Reading an antibody interface on a Rotaria homeobox protein

A cysteine sits partway along a helix, surrounded by leucines and isoleucines, at the center of a largely hydrophobic site. It belongs to the target, a homeobox domain-containing protein from Rotaria, and the binder is an antibody Fv. Nothing here is measured in a lab: the structures and the verdict on each change all come from a computer model.

Target sequence, possibly one domain of the protein: MVHEDFIWQFFAERAAQFVQVEKNFTNEQIQYLRQYYTTNKCPGIDEIEEIANHLNINGIIYQINLLNWFCGALIAELAVEQRRYEAKITAA

Starting Fv: VH: QVQLVQSGAEVKKPGSSVKVSCKASGGSFLLTAIGWVRQAPGQGLEWMGVITPIYGNADYPQRFQGRVTITADESTATAYMELRSLRSDDTAVYYCARRNNFYVFFSPLHYWGQGTLVTVSS VL: DIQMTQSPSSLSASVGDRVTITCRASDMVFSALNWYQHKPGEAPKLLIYSASKLHTGVPSRFSGSGSGTDFTLTINNLQPEDFATYYCQQNLFPTASFGGGTKVEIK

The two are predicted to dock like this:
């Protein structure tokens, strides 16, 4: 229960950040990121540098934006999984 | 190439405290998380907590809350773990370990320091 | 705190065997489950992350499966270098926790 409340607060905070972060990318860049996400949902800093090179962007601000983008995409997916788990647990 | 280099072994008396350092090189310090894990003789791995330098906060498991403090110095890319009120059962090898992004979520501990033996004896 | 129950605590096996280690979380961890190999005198080594993803350089005889609360590490064709202690770890924010470990010993 305490864990559940913390999880939903965490999801809400990251969803707000995710909307803000996507404004920093072009539609073409977002298309690339969505495609990348299907193969690697949690890139580390080394993979982020590879993605940044592909998108021809640099600087720590863009690296932060990329990490936050992948976190937001994953959190949106996991919010659905959490609702399914809760429904399963509460069903008799 | 990411490297984590820890401070040297220490011998401490009960009731004192120890502060172990973990210097990171070969990557962004701000975009990672530094965790601390220990192993007492004959025991398994025990999670002690984590710091996320970009947010400046640390999180601890309940059993260490109040006894452990984890900090980071961004200017030297160094994390610290301080354990207070030492007891003989705090004798262990203490590891720092790094996640490759600042999210606690799904990111494993990719890089590990060499370990620091802390011996607590009278 | 999420508790991780790892089973068995130890096992004896021969080179060439297939071994299976299980890990159960006390609450939902999705796929935030990692496996580590630990040998005396060395730092732990990452094997599997995100429940089933093989870390770079890890032999394909290692595999992980599961999601939610029940997870399995499988070692096929056990090799001499695989005799070690294996740990699962959940790291769902904000805390992490390790299972109790499984010592794999030569028979």
């Amino acid at each position: 229960m305490v864990h559940e409340d913390f999880i939903w607060q965490f999801f809400a905070e990251r969803a707000a950040q995710f909307v803000q972060v996507e404004k920093n990318f072009t539609n073409e860049q977002i298309q690339y990121l969505r495609q990348y996400y299907t193969t690697n949902k949690c890139p580390g800093i080394d993979e982020i540098e590879e993605i940044a090179n592909h998108l021809n962007i640099n600087g720590i601000i863009y690296q932060i934006n990329l990490l936050n983008w992948f976190c937001g995409a994953l959190i949106a997916e996991l919010a659905v999984e959490q609702r399914r788990y809760e429904a399963k647990i509460t069903a008799a | 190439q990411v490297q984590l280099v820890q401070s040297g072994a220490e011998v401490k008396k009960p009731g004192s405290s120890v502060k172990v350092s973990c210097k990171a090189s070969g990557g962004s310090f701000l975009l990672t998380a530094i965790g601390w894990v220990r192993q007492a003789p004959g025991q398994g791995l025990e999670w002690m907590g984590v710091i996320t330098p970009i947010y400046g906060n640390a999180d601890y498991p309940q059993r260490f809350q109040g006894r452990v403090t984890i900090t980071a110095d961004e200017s030297t890319a160094t994390a610290y773990m301080e354990l207070r009120s030492l007891r003989s059962d705090d004798t262990a090898v203490y590891y720092c370990a790094r996640r490759n992004n600042f999210y606690v979520f799904f990111s494993p501990l990719h890089y590990w320091g060499q370990g620091t033996l802390v011996t607590v004896s009278s | 705190d999420i508790q991780m129950t790892q089973s068995p605590s130890s096992l004896s096996a021969s080179v060439g065997d297939r071994v299976t280690i299980t890990c159960r979380a006390s609450d939902m961890v999705f796929s935030a489950l990692n496996w580590y190999q630990h040998k005396p005198g060395e730092a732990p080594k990452l094997l599997i992350y995100s429940a089933s993803k093989l870390h770079t350089g890890v032999p394909s005889r290692f595999s992980g499966s599961g999601s939610g609360t029940d997870f399995t590490l499988t070692i096929n064709n056990l090799q001499p270098e695989d005799f070690a202690t294996y740990y699962c770890q959940q790291n769902l924010f904000p805390t992490a926790s390790f299972g109790g470990g499984t010592k794999v010993e030569i028979k």

Numbering runs sequentially along each chain. Antibody residues are always labelled heavy or light, and all others are the target's. At the start, heavy CDR3 covers the helix around Cys71 and the loop from Cys42 to Gly44, while the light chain reaches toward Leu78 and Phe10. Each mutant is built on and compared with the reference, meaning the best design so far.

The first mutant combines heavy Tyr103Phe, heavy Phe106Tyr and light Met28His. Heavy Tyr103 hydrogen bonds to Leu67 and Asn68 and touches Cys71, heavy Phe106 lies against Cys42, Leu74 and Leu78, and light Met28 rests on Tyr85. Predicted affinity increases, and this becomes the reference. Heavy Phe103 now nestles among Cys42, Leu67, Phe70, Cys71 and Leu74. Heavy Tyr106 keeps Leu74, light His28 keeps Tyr85, and light Leu92 picks up Leu78. Burying a plain ring may be worth more than the lost hydrogen bonds, though this mutant cannot separate the swaps.

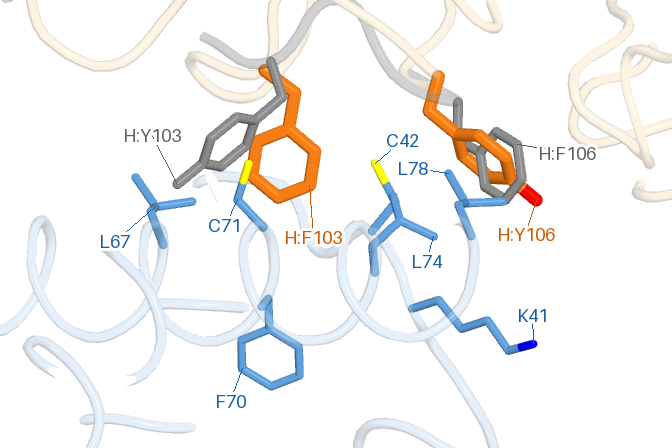
Heavy Tyr103Phe and Phe106Tyr near Cys42, Cys71 and Leu74, with old side chains gray, new ones orange and target residues blue. Only one of the repeated predictions is pictured each time, with dashes for its possible hydrogen bonds; only those that persist from model to model count as bonds in the text.

Next come heavy Asn100Asp and heavy Phe103Ile. The asparagine makes a backbone-to-backbone hydrogen bond with Ile45, and the phenylalanine fills the patch just described. The pair is predicted to bind worse and is dropped. The backbone bond survives, but heavy Ile103 misses Phe70 and Leu74, and heavy Phe105 loses Cys71. Isoleucine probably covers less of the patch, and the new charge may also cost something.

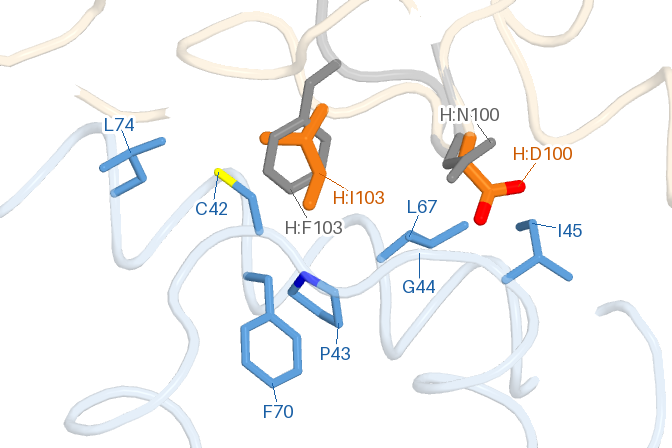
Heavy Phe103Ile and Asn100Asp with Ile45, Leu67, Phe70 and Leu74.

Heavy Leu30Phe, Phe103Tyr and Phe105Gly go in together. Heavy Leu30 only grazes Ile60, heavy Phe103 sits by Cys71, and heavy Phe105 spans Phe10, Cys71, Leu74 and Ile75. Predicted affinity decreases sharply. The model cannot place this antibody reliably, so there are no new contacts to read. Glycine removes a ring that bridges two target helices, which makes it a plausible suspect.

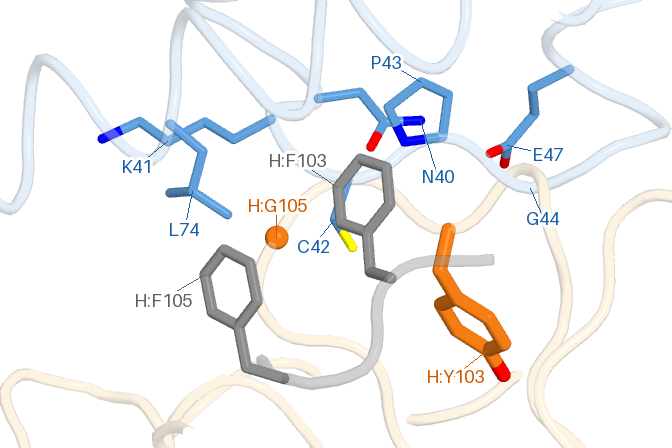
Heavy Phe103Tyr and Phe105Gly, laid onto the reference pose, near Cys42, Pro43 and Leu74.

Another mutant pairs heavy Phe102Arg with light Phe93Ile. The heavy ring leans on Ile64, Leu67 and Asn68, and the light ring on Ile7. These swaps are predicted to impair binding severely, and no dependable complex emerges. Arginine would bring a charge to mostly nonpolar surface, although losing the light ring could matter too.

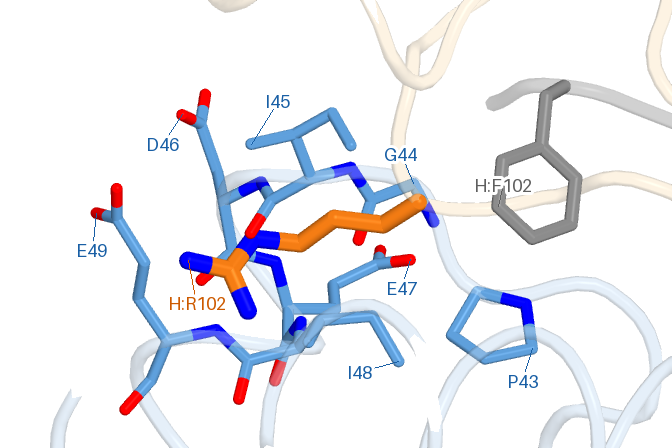
Heavy Phe102Arg, laid onto the reference pose, with the target stretch from Pro43 to Glu49.

Heavy Leu30Ile, Asn101Gln and Phe105Ile alter the faint Ile60 contact, a hydrogen bond to the Pro43 backbone, and the bridge from Phe10 to Ile75, respectively. The mutant is predicted to bind far worse, with its placement uncertain. Each swap keeps its broad chemical class, so shape is the likely issue: glutamine may overshoot the backbone, and isoleucine lacks the reach of a ring.

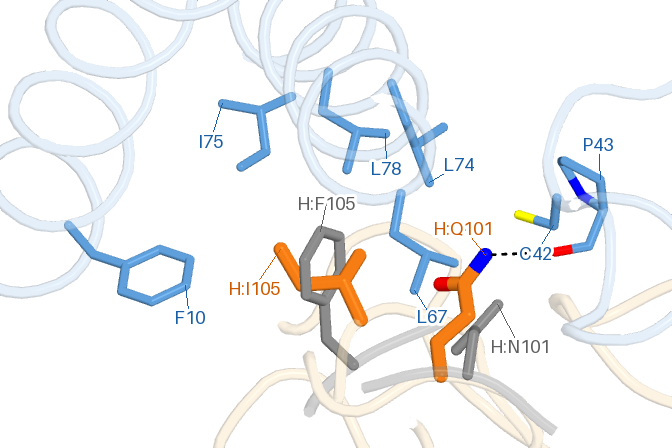
Heavy Phe105Ile and Asn101Gln among Phe10, Pro43, Leu74 and Ile75.

Now take heavy Leu31Phe, Tyr55Asn and Tyr106Phe. Heavy Leu31 tucks between Ile45, Gln63, Ile64 and Leu67, heavy Tyr55 hydrogen bonds to Asn68, and heavy Tyr106 touches Leu74. There is a large decrease in predicted affinity, and no trustworthy pose. Since the starting design accommodates heavy Phe106, crowding at heavy 31 or losing the Asn68 bond seems the likelier cause.

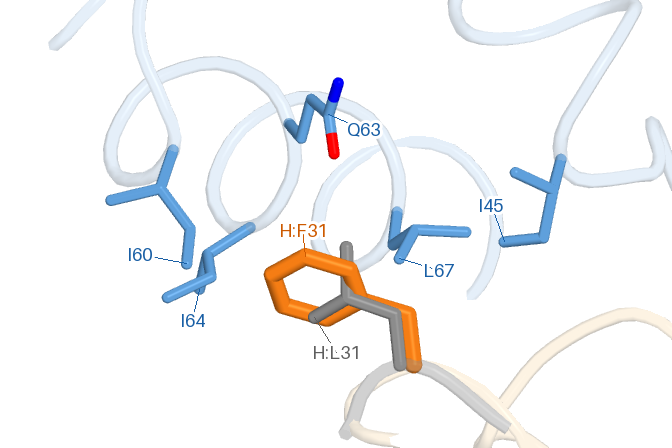
Heavy Leu31Phe surrounded by Ile45, Ile60, Gln63, Ile64 and Leu67.

In light CDR3, light Leu92Val and Phe93Trp replace residues that touch Leu78 and Ile7, respectively. Predicted affinity decreases. Light Val92 now meets His3, and light Trp93 lies on Phe6 and Phe10. The new partners apparently fail to make up for the old ones, even with a larger ring.

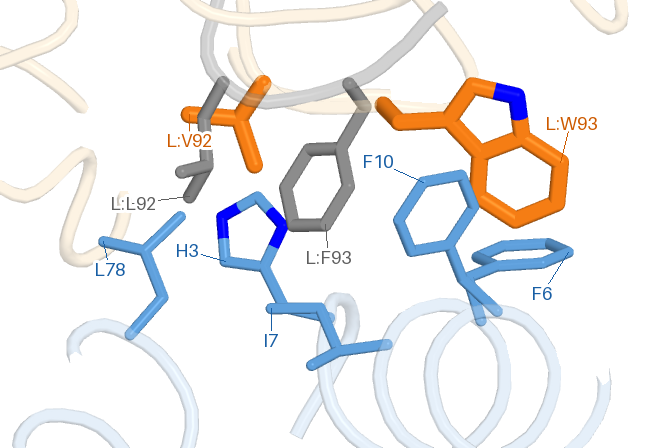
Light Phe93Trp and Leu92Val with His3, Phe6, Ile7, Phe10 and Leu78.

Heavy Phe103Asp comes with light Leu92Ile, changing the ring beside Phe70 and Cys71 and the leucine on Leu78. This mutant is predicted to bind much worse, and the model settles on no clear arrangement. A carboxylate is costly to strip of water, and this nonpolar patch probably offers little in return.

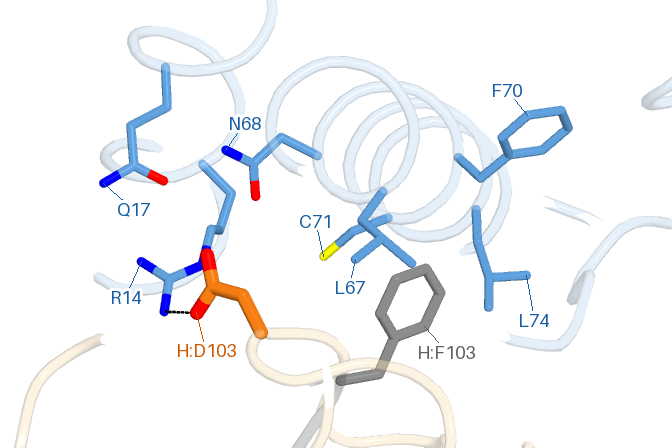
Heavy Phe103Asp near Leu67, Phe70, Cys71 and Leu74.

Heavy Leu31Lys and Phe102Tyr both change residues that press against Ile64 and Leu67. Together they are predicted to impair binding greatly. The geometry is unresolved, but both add polar groups, which may be unwelcome against those aliphatic side chains.

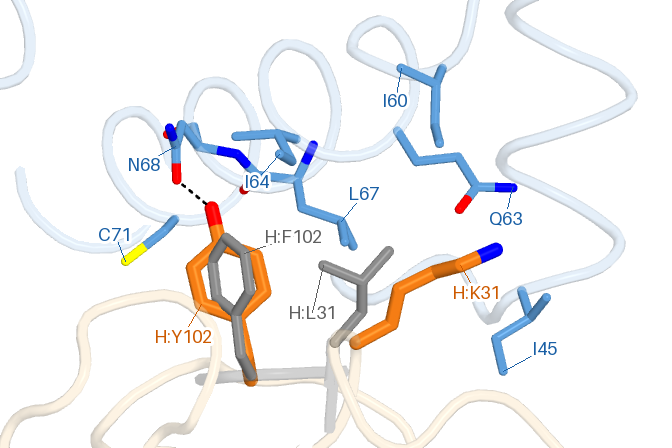
Heavy Leu31Lys and Phe102Tyr beside Ile45, Ile64, Leu67 and Asn68.

Heavy Leu31Ile and Asn101Lys revisit the pocket beside Ile45 and the hydrogen bond to Pro43. Predicted affinity falls steeply, leaving no reliable structure. Lysine is unlikely to reproduce the short asparagine's bond, and isoleucine branches closer to the backbone than leucine. Either could be responsible.

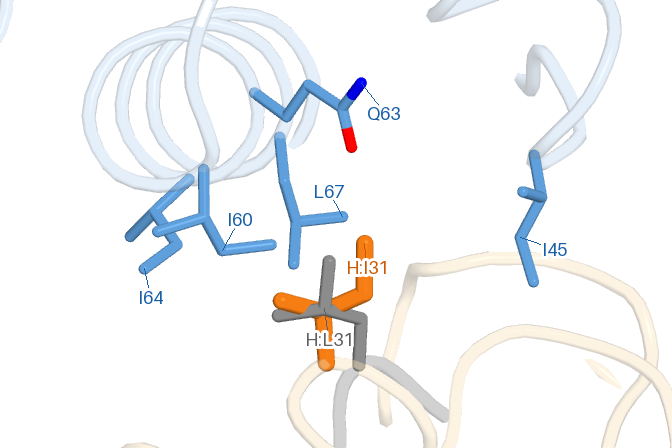
Heavy Leu31Ile with Ile45, Gln63, Ile64 and Leu67.

The next pair is heavy Phe105Asp and light Phe30Tyr. The heavy ring links Phe10 to the Cys71 helix, and the light ring lies along Leu78, Glu81 and Gln82. Binding is predicted to be far worse, with no credible pose to inspect. Putting a charge in the hydrophobic bridge is the more obvious liability, but the added hydroxyl cannot be cleared.

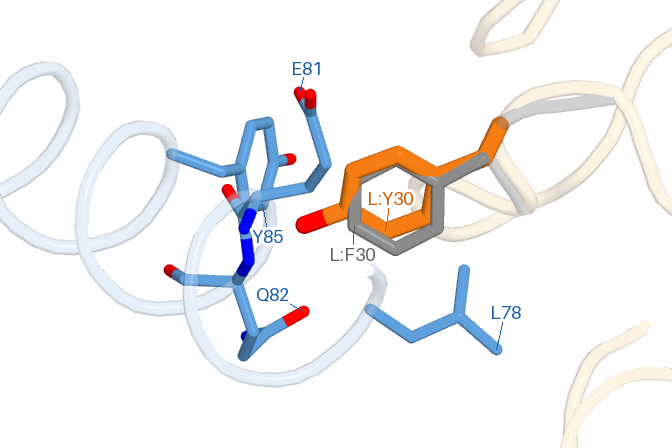
Light Phe30Tyr, laid onto the reference pose, beside Leu78, Glu81, Gln82 and Tyr85.

Heavy Phe103Tyr returns, this time with light Asp27Thr. The phenylalanine occupies its patch around Cys71, while the aspartate hydrogen bonds to His3 and Tyr85. The swaps are predicted to impair binding, so the first mutant remains the reference. Heavy Tyr103 keeps only Leu67 and Cys71, light Thr27 just brushes His3, and heavy Asn101 loses its bond to Pro43. That fits a preference for a ring without a hydroxyl at heavy 103, though the light swap sheds contacts too.

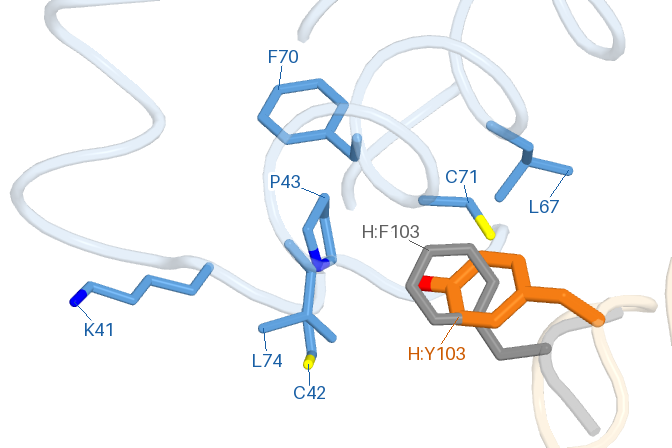
Heavy Phe103Tyr among Cys42, Pro43, Leu67, Phe70 and Cys71.

Heavy Arg99Gly and Phe102Leu change an arginine with no consistent target contact and the ring on Ile64, Leu67 and Asn68. The mutant is predicted to bind better and becomes the reference. Heavy Gly99 makes no steady contact either, and heavy Leu102 keeps Leu67. Heavy Leu31 gains Ile60 and light Phe30 gains Phe11, while heavy Phe103 gives up Cys42, Leu67 and Phe70. These contacts do not clearly explain the gain; perhaps smaller residues let the loop settle more comfortably.

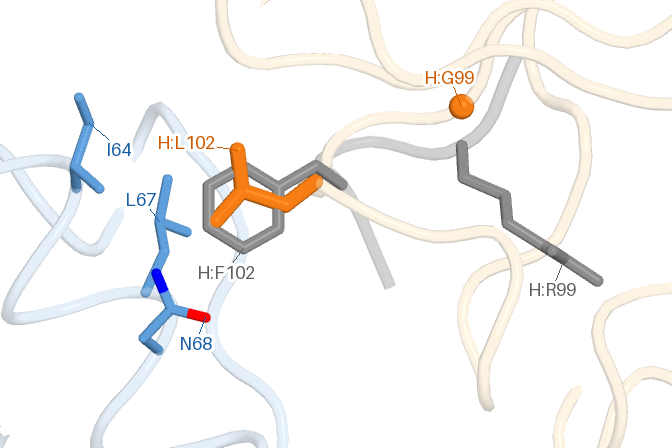
Heavy Phe102Leu and Arg99Gly with Ile64, Leu67 and Asn68.

Light Asp27His and Pro94Ser follow. In the current reference the aspartate hardly reaches His3, and the proline has no stable target partner. Predicted affinity increases, and both swaps are carried forward. Light His27 rests on Ile7, and light Ser94 skims Phe10 and Arg14. The histidine's packing may help, as may freeing the backbone from proline.

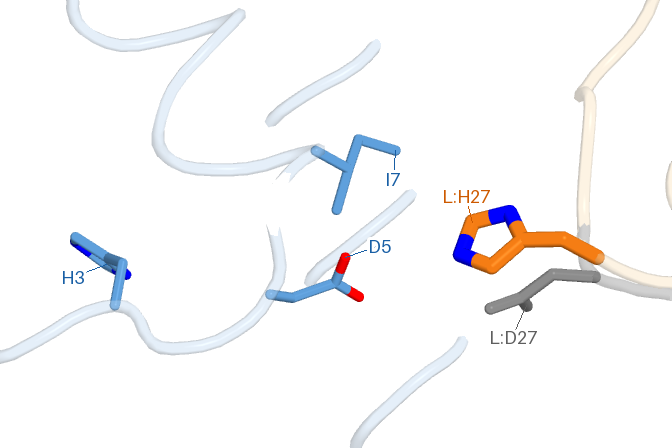
Light Asp27His near His3, Asp5 and Ile7.

Heavy Ile54Arg is paired with light Phe30Lys. The isoleucine covers Ile60 and Ile64, and the phenylalanine contacts Phe11, Leu78, Glu81 and Gln82. A large decrease in predicted affinity results. The antibody shifts: light Lys30 forms salt bridges with Glu77 and Glu81 but loses Phe11, heavy Arg54 scarcely meets Ile64, and heavy Phe105 leaves Phe10. Salt bridges and some fresh contacts elsewhere seem poor compensation for the original hydrophobic fit.

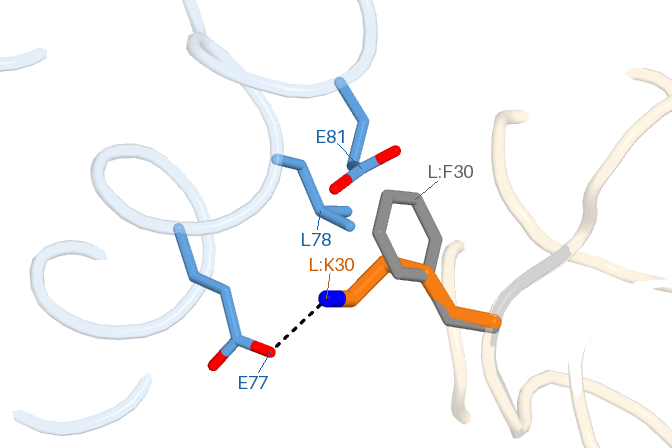
Light Phe30Lys with Glu77, Leu78 and Glu81, the old binder laid onto the new pose.

The best design therefore carries heavy Arg99Gly, Phe102Leu, Tyr103Phe and Phe106Tyr, plus light Asp27His, Met28His and Pro94Ser. It is predicted to bind far better than the start, with a confidently modelled interface.

Final Fv: VH: QVQLVQSGAEVKKPGSSVKVSCKASGGSFLLTAIGWVRQAPGQGLEWMGVITPIYGNADYPQRFQGRVTITADESTATAYMELRSLRSDDTAVYYCARGNNLFVFYSPLHYWGQGTLVTVSS VL: DIQMTQSPSSLSASVGDRVTITCRASHHVFSALNWYQHKPGEAPKLLIYSASKLHTGVPSRFSGSGSGTDFTLTINNLQPEDFATYYCQQNLFSTASFGGGTKVEIK

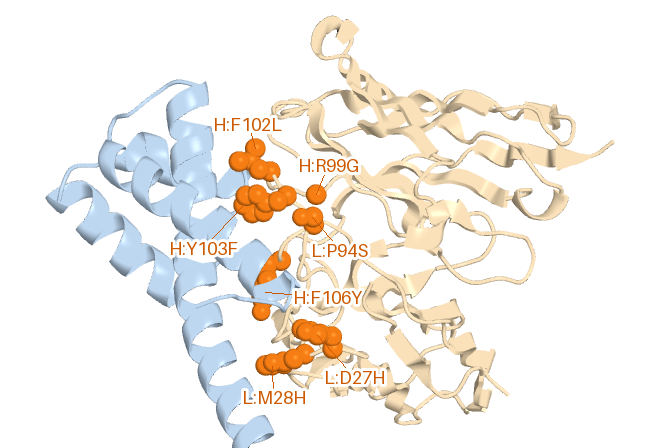
The whole final complex, target pale blue and binder pale orange, with side chains that differ from the start as orange spheres.

What the predictions favor is a well-fitted hydrophobic surface along the helix from Ile60 to Gln82. Heavy Leu31, Ile54 and Leu102 supply aliphatic side chains around Ile64. Plain aromatic rings suit heavy 103 on Cys71, heavy 105 between Phe10 and Leu74, light 30 by Phe11 and Leu78, and light 93 on Phe6, Ile7 and Phe10. Heavy Tyr106 adds cover over Cys42, Leu74 and Leu78, and light His27 meets Ile7.

The favored polar contacts are specific: the heavy Asn100 backbone to Ile45, heavy Asn101 to the Pro43 backbone, and heavy Tyr55 to Asn68. Because every mutant combines swaps, preferences at single positions remain inferences. Still, the predictions argue against charges at the hydrophobic positions, even where a salt bridge is available, against longer side chains at heavy 101, against reshaping heavy Leu31, and against removing the rings at heavy 103 and 105.